# Reading a Nanobody Interface with a MORN Repeat Protein

The target is a MORN repeat variant from Sphingobacteriaceae, and the sequence used here may be one domain of the protein.

Target sequence: MKNIFTKSFSRAGISLLFLLSLSIQANAQRFRGKIEYYSSVFPSEDGKIKSINGTRIEYYNSVFKSEDGKVKTIGDKRVEYYNSVFPSENGKIKSIGDIKIEYYNSVFKSEDGKIKSIGNIKFEYNNTGSQKSDGKIKSIVNENEDRESEDALDTYYFIEKLNCQ

The binder is a 113-residue nanobody (VHH).

Starting design: QVQLQESGGGLVQPGGSLRLSCAASGTTSFGFLVGWYRQAPGKERELVASINLINRTYYAESVEGRFTISRDNVKNTLYLQMNSLKPEDTAMYYCRDVVSGSWGQGTQVTVSS

Modelled complex:
Amino acid sequence: MKNIFTKSFSRAGISLLFLLSLSIQANAQRFRGKIEYYSSVFPSEDGKIKSINGTRIEYYNSVFKSEDGKVKTIGDKRVEYYNSVFPSENGKIKSIGDIKIEYYNSVFKSEDGKIKSIGNIKFEYNNTGSQKSDGKIKSIVNENEDRESEDALDTYYFIEKLNCQ
Amino acid sequence: QVQLQESGGGLVQPGGSLRLSCAASGTTSFGFLVGWYRQAPGKERELVASINLINRTYYAESVEGRFTISRDNVKNTLYLQMNSLKPEDTAMYYCRDVVSGSWGQGTQVTVSS
């Protein structure tokens, strides 16, 4: 999958499938539209996404290393983060506004630390022992509407992008 | 619980325009992933247009260029501007907040000469 947008979690299990550059093209272009970046004297935001299609993104500027540079708001919605003993979710986005994001805490590496749900939309991953498809999204559970699955996937990759900045 | 109320439907002649509104309550997350669906008599419900948190929009091929989805986050309201209406656009139109799974009750649009 060539991408775009795809973000990176930290190597310690926040990352998801960030691999495949930008392509471009349908998959790499999950962030299609006008993207603007900060050019700032403050390291906490310099080089990070300032807006996407007019939706502004703001970052914490904090003396506390654990929160400095993390996304603070997306448009008018506040972003909160897990503070957890479980590495699978610690430091990752917990909520955007009143929509909660949950992550798998699993013995299976193919799903551990990956997004489990965004509100009522649930994500399931291949975990069959096959290296080629393991860790890729198997299904999106939201009334089984194909178009809603494509929109949900845009949201999924956007959140993954933010978790990796 | 998110509650959605549509308005703005009605009877209009071919070539006319209507603007649908959907007011949301019970959430601060409205506009995260929201859309308009329609269901014509004897047909399956279909997505007409959607807009997400980062203002990315989608339109069904049958309405692209004629319909415009937008939202007002201050009023917690989703809009559908429908121009150049055709008899084939006759349907019950529903607002949906995809992430919460909520649907509105629907508003009827009838395009007839």

The site combines strand isoleucines such as target I52, I74, I96, I99 and I118 with a helical stretch from E150 to L162. Loops around them supply N53, D98, N120 and E148. Numbering runs sequentially along each chain and follows no antibody scheme.

All structures and binding effects here are computed estimates that only experiments could confirm. Each design is compared with the baseline, meaning the best design so far.

## Contacts across the three loops

Problem: Evaluate I to L at position 54 together with N to Q at position 55, both in CDR2: better binder, worse binder, or equivalent?

Solution: Worse binder, by prediction. In the baseline, binder I54 rests against target I52 and F158, and both positions hydrogen bond with target N53. The mutant cannot be placed reliably on the target, so its contacts are unknown. Altered branching or a longer amide may disturb the fit, but neither mutation can be blamed individually.

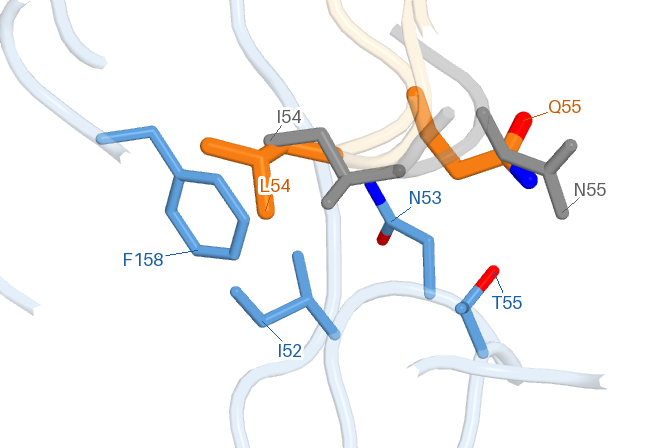
I to L at position 54 and N to Q at position 55 near target I52, N53, T55 and F158, with old side chains gray, new ones orange and target residues blue. Each close-up shows one of several predicted models, with close polar atoms joined by dashes; the text follows the consensus of the predictions, so the two can differ.

Problem: Can you tell me whether V to L at position 99, in CDR3, improves or worsens predicted binding?

Solution: Neither; it looks neutral. Like valine, leucine touches target I99 and keeps a backbone hydrogen bond with target N120. It also reaches target I118, but binder F32 loses that same contact, so the gain may be only an exchange. Valine stays.

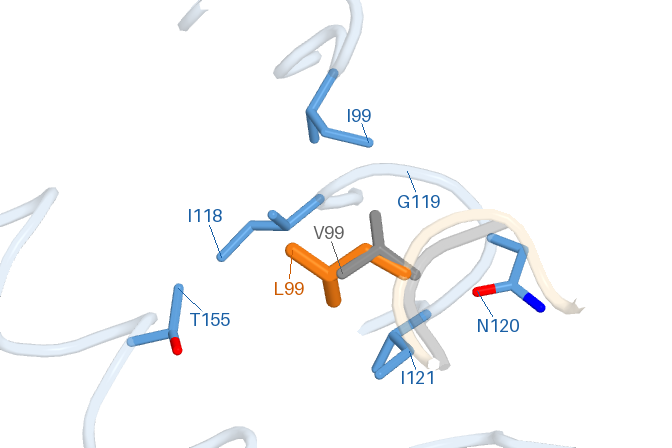
V to L at position 99 beside target I99, I118 and N120.

Problem: Would you keep or drop the variant with F to L at position 30, in CDR1?

Solution: Drop it; predicted binding suffers. Binder F30 only grazes target K77, while L30 makes a backbone hydrogen bond to it. The whole binder shifts, however. Its F32 trades target I99 for F158 and I159, and its T27 and T28 lose hydrogen bonds to target D98. The phenylalanine may matter mainly for shaping the loop.

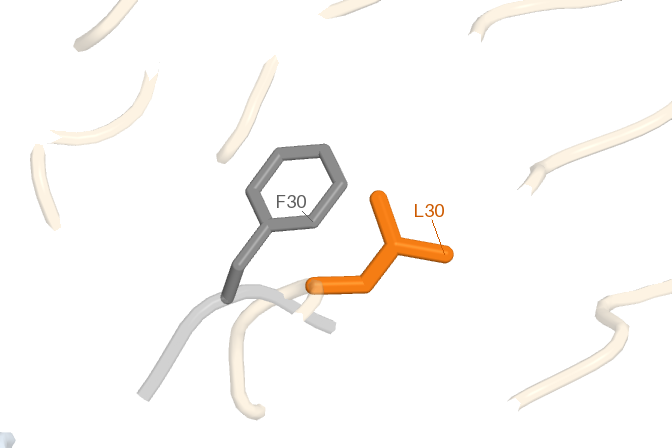
F to L at position 30, with no target residue near enough to draw.

Problem: How would S to D at position 50, in CDR2, change the binder's engagement with the target?

Solution: It leaves predicted engagement about unchanged. Binder S50 hydrogen bonds to target D151, whereas aspartate puts a negative charge next to that acid. A penalty would be reasonable, and the contacts do not explain its absence. The baseline keeps serine.

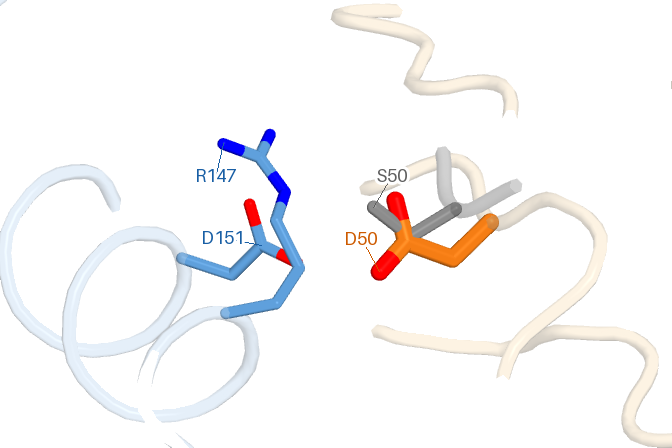
S to D at position 50 near target R147 and D151.

## The isoleucine patch and the CDR2 surface

Problem: Would you be able to tell me whether F to P at position 32, in CDR1, damages the interface?

Solution: Yes, predicted binding suffers severely. Binder F32 lies against target I96, I99, I118 and T155, a largely nonpolar patch. With proline, no trustworthy binding arrangement emerges. Proline has little reach and restricts the backbone, so it probably both vacates the patch and distorts the loop.

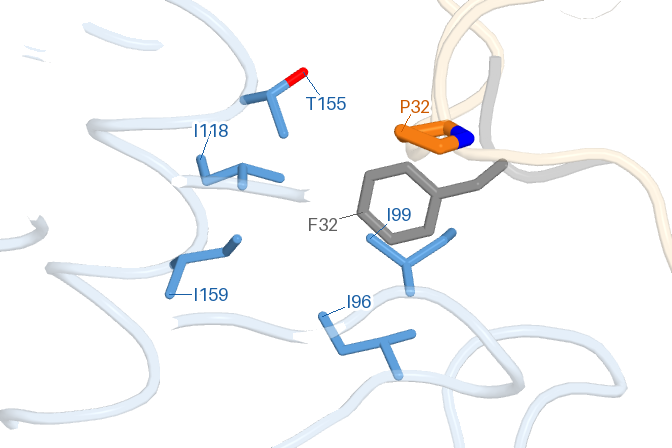
F to P at position 32 among target I96, I99, I118, T155 and I159.

Problem: Does F to M at position 32 strengthen or weaken the modelled complex?

Solution: It does neither. Methionine keeps the contacts with target I96 and I99, though it gives up I118 and T155. This suggests that a sizeable hydrophobic side chain is enough here, even without an aromatic ring. With nothing gained, phenylalanine remains.

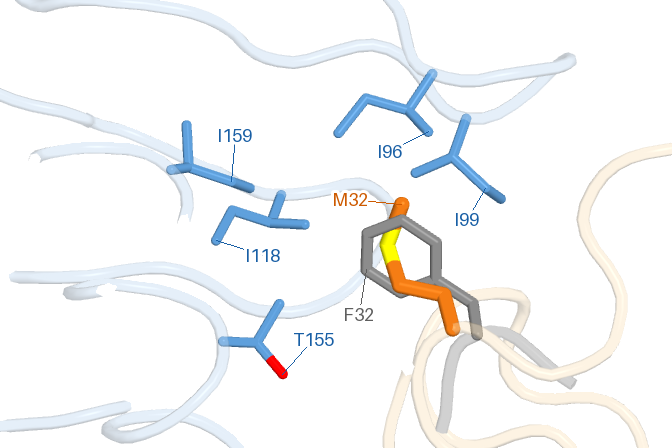
F to M at position 32 among target I96, I99, I118, T155 and I159.

Problem: Evaluate Y to S at position 58, in CDR2: better binder, worse binder, or equivalent?

Solution: Equivalent, as computed. Binder Y58 leans on target R147, and serine hydrogen bonds to that residue instead. One interaction appears to substitute for the other, and tyrosine is retained.

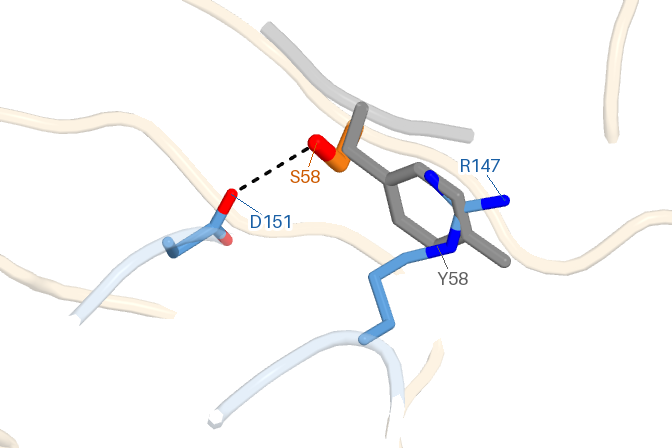
Y to S at position 58 near target R147 and D151.

Problem: Can you tell me whether F to A at position 32, combined with L to V at position 53 in CDR2, improves or worsens binding?

Solution: The pair is predicted to worsen it. Binder F32 covers the isoleucine patch, while binder L53 touches target I74, K77 and F158 and makes a backbone hydrogen bond to T55. The mutant's placement is too uncertain to read contacts from. Shrinking both side chains plausibly removes hydrophobic contact, although their shares of the loss cannot be separated.

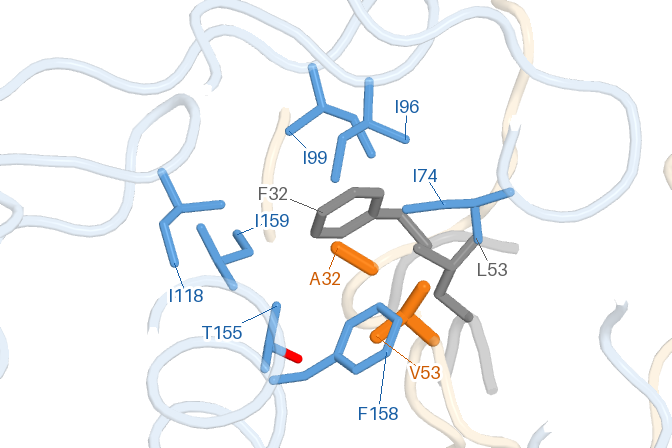
F to A at position 32 and L to V at position 53 near target I74, I96, I99, I118 and F158.

## CDR3 and the neighbouring loops

Problem: Would you keep or drop the variant with V to R at position 98, in CDR3?

Solution: Keep it; predicted binding improves greatly. Binder V98 simply sits against target E148. Arginine preserves that contact, hydrogen bonds to the E148 backbone and forms salt bridges with target E143 and D151. Binder L47 also gains a backbone hydrogen bond to target E145.

A long, positively charged side chain seems well matched to this cluster of acids, whose charges valine cannot pair with. This design becomes the baseline.

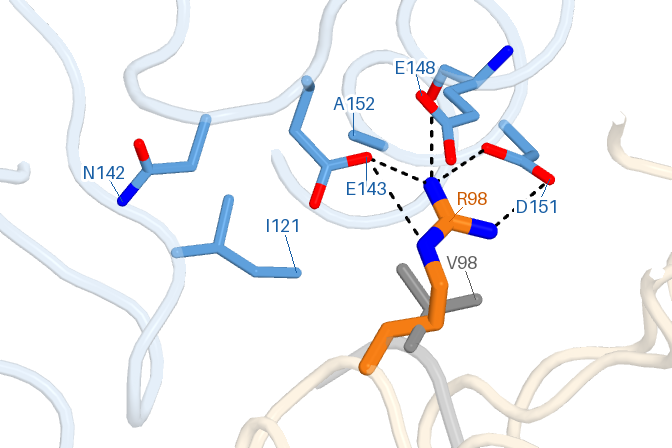
V to R at position 98 among target E143, E148 and D151.

Problem: How would I to F at position 54, together with S to R at position 100 in CDR3, change engagement with the target?

Solution: They strengthen predicted engagement. Binder F54 keeps isoleucine's contacts with target I52, F158 and N53, and extends to I74, I159 and L162. Binder S100 hardly meets target N120, whereas R100 forms a salt bridge with target D98 and lies along I99. Some contacts disappear, including binder L53 with target F158 and binder T28 with target D98.

Filling a hydrophobic hollow and pairing with an acid are both plausible benefits, but the credit belongs to the two mutations jointly. Both join R98 in the baseline.

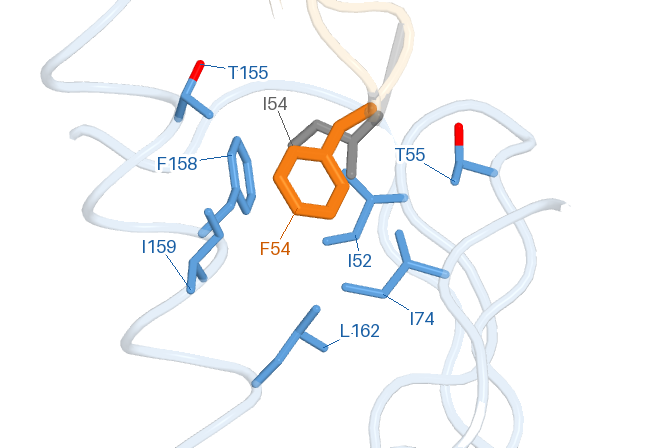
I to F at position 54 among target I52, I74, F158, I159 and L162.

Problem: Would you be able to tell me whether G to L at position 31 in CDR1, plus V to T at position 99, damages the interface?

Solution: Yes, binding is expected to suffer. Binder G31 has no lasting target contact, while L31 reaches target K77, as does the backbone of binder T28. Binder T99 keeps valine's contacts with target I99 and N120. These contacts do not explain the decline, and this design alone cannot assign it to either mutation. Neither is adopted.

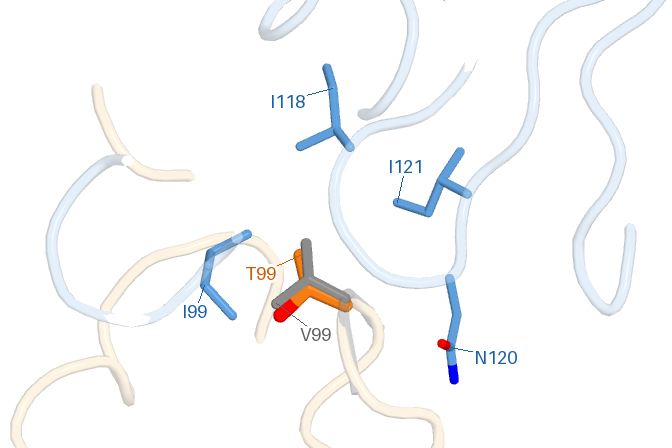
V to T at position 99 beside target I99, I118, N120 and I121.

## Along CDR1 and the adjoining contacts

Problem: Does L to G at position 33, in CDR1, strengthen or weaken the complex?

Solution: It weakens the modelled complex sharply. Binder L33 nestles against target D151 and A152, and glycine makes no consistent contact. The binder moves, and its Y37, L47 and R98 each lose an interaction with target E148. Leucine seems to act as a support that positions its neighbours, so glycine is rejected.

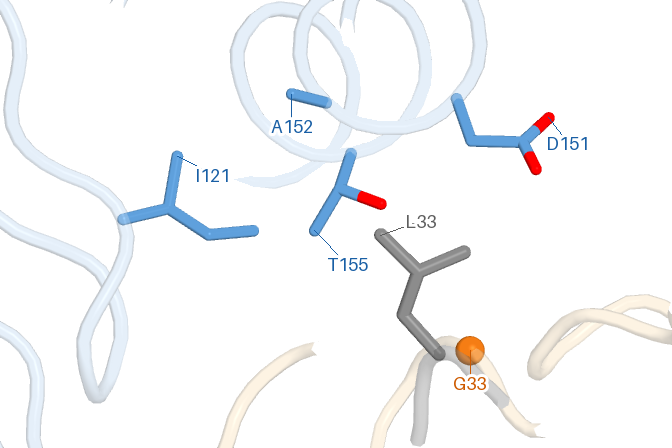
L to G at position 33 near target I121, D151, A152 and T155.

Problem: Evaluate T to S at position 28, in CDR1: better binder, worse binder, or equivalent?

Solution: Equivalent in the prediction. In the current baseline binder T28 only brushes target D98, and serine does the same. The missing methyl group apparently contributes little. Threonine stays.

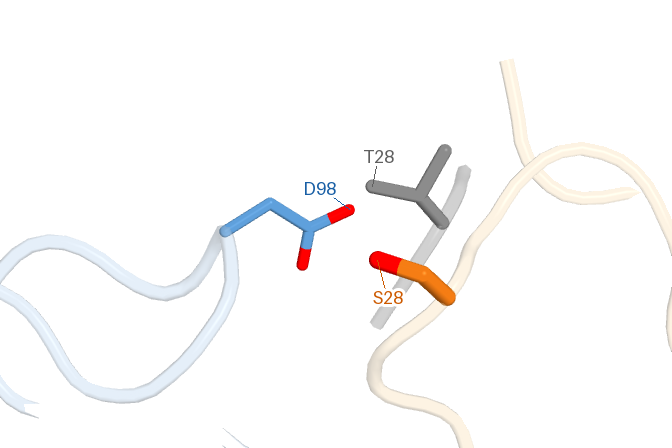
T to S at position 28 near target D98.

Problem: Can you tell me whether V to T at position 99, on its own, improves or worsens predicted binding?

Solution: It worsens it. Threonine keeps the contacts with target I99 and N120 and adds I121. Meanwhile binder T27 and S29 each lose a hydrogen bond to target D98, though S29 gains one to K77. Since leucine is tolerated here in an earlier baseline, the likely problem is a polar hydroxyl among isoleucines. Valine remains.

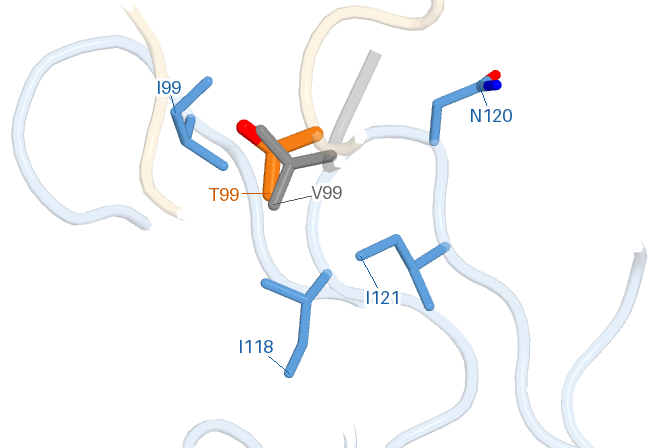
V to T at position 99 near target I99, I118, N120 and I121.

Problem: Would you keep or drop the variant with N to P at position 55?

Solution: Drop it; computed binding suffers. Binder N55 hydrogen bonds to the backbone of target N53, which proline scarcely contacts. Further away, binder T27 and S29 lose hydrogen bonds to target D98, and binder L33 loses target A152. Proline cannot donate a hydrogen bond and may also reshape CDR2.

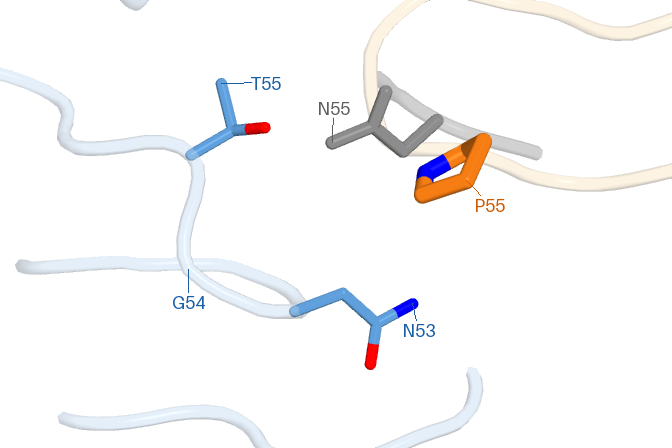
N to P at position 55 beside target N53, G54 and T55.

Problem: How would G to L at position 31, on its own, change engagement with the target?

Solution: It weakens predicted engagement. Neither residue holds a stable target contact here, so the effect looks indirect. Binder F32 loses target I118 and binder Y37 loses target E148, despite new contacts such as binder F30 with target K77. Glycine may permit a loop shape that leucine disfavors, and it stays.

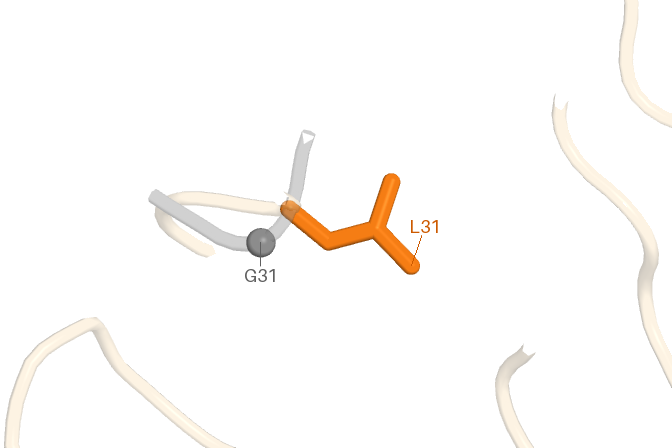
G to L at position 31, with no target residue close enough to show.

Problem: Would you be able to tell me whether T to S at position 28, combined with G to L at position 31, damages the interface?

Solution: Yes, modelled binding suffers. Binder position 28 still just skims target D98, and position 31 still lacks a regular partner, so the contacts offer no explanation. The single mutations point to leucine as the likely cause, because serine alone is neutral. The baseline stands.

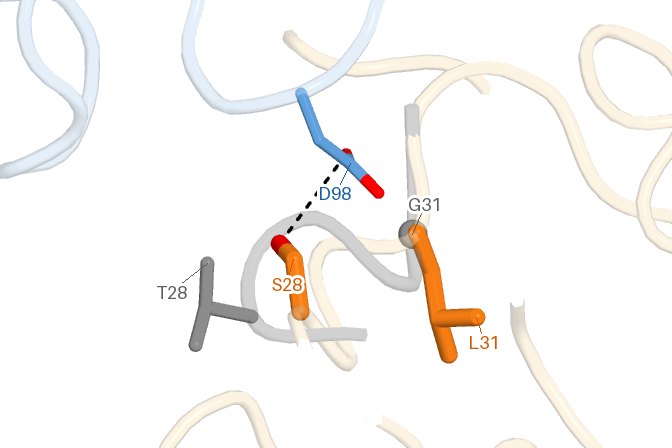
T to S at position 28 and G to L at position 31, with target D98.

Problem: Does L to E at position 33 strengthen or weaken the complex?

Solution: It weakens the predicted complex severely. Glutamate still touches target D151 and makes hydrogen bonds to T155 and the A152 backbone, while binder Y37 loses its close fit against target E148. Burying a negative charge beside an acidic surface probably costs more than those bonds return. Together with the glycine result, this suggests a need for nonpolar bulk, and leucine is kept.

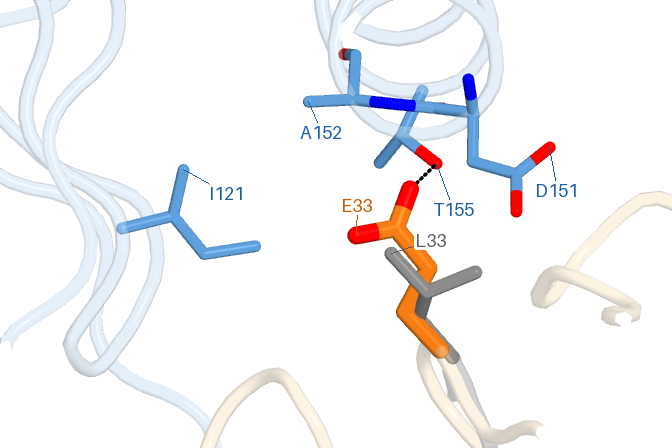
L to E at position 33 near target I121, D151, A152 and T155.

## The whole interface

The best design carries V to R at position 98, I to F at position 54 and S to R at position 100. It is predicted to bind far better than the starting design, with moderate confidence in the modelled interface.

Final design: QVQLQESGGGLVQPGGSLRLSCAASGTTSFGFLVGWYRQAPGKERELVASINLFNRTYYAESVEGRFTISRDNVKNTLYLQMNSLKPEDTAMYYCRDRVRGSWGQGTQVTVSS

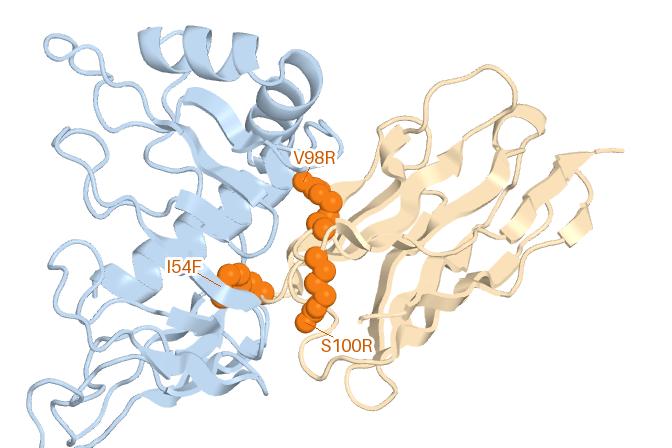
The whole final complex, with the target pale blue, the binder pale orange and side chains that differ from the start as orange spheres.

The predictions favor positive charge facing the target's acids. The clearest case is binder R98, which pairs with target E148 and D151 in the final model. Binder R100 meets target D98, and binder F54 fills the hollow around target I52, I74 and F158, although these two are supported only as a pair.

They also favor nonpolar side chains at the other central contacts: F or M at binder position 32 and V or L at 99 against the isoleucine patch, and L at 33 against target D151 and A152. Binder F30 and G31 are best preserved, probably for loop shape, along with N55 for its hydrogen bond. Positions 28, 50 and 58 tolerate the mutations tried.

The changes to avoid, by these predictions, are proline at binder position 32 or 55, glycine or glutamate at 33, threonine at 99, leucine at 30 or 31, and shrinking 32 and 53 together.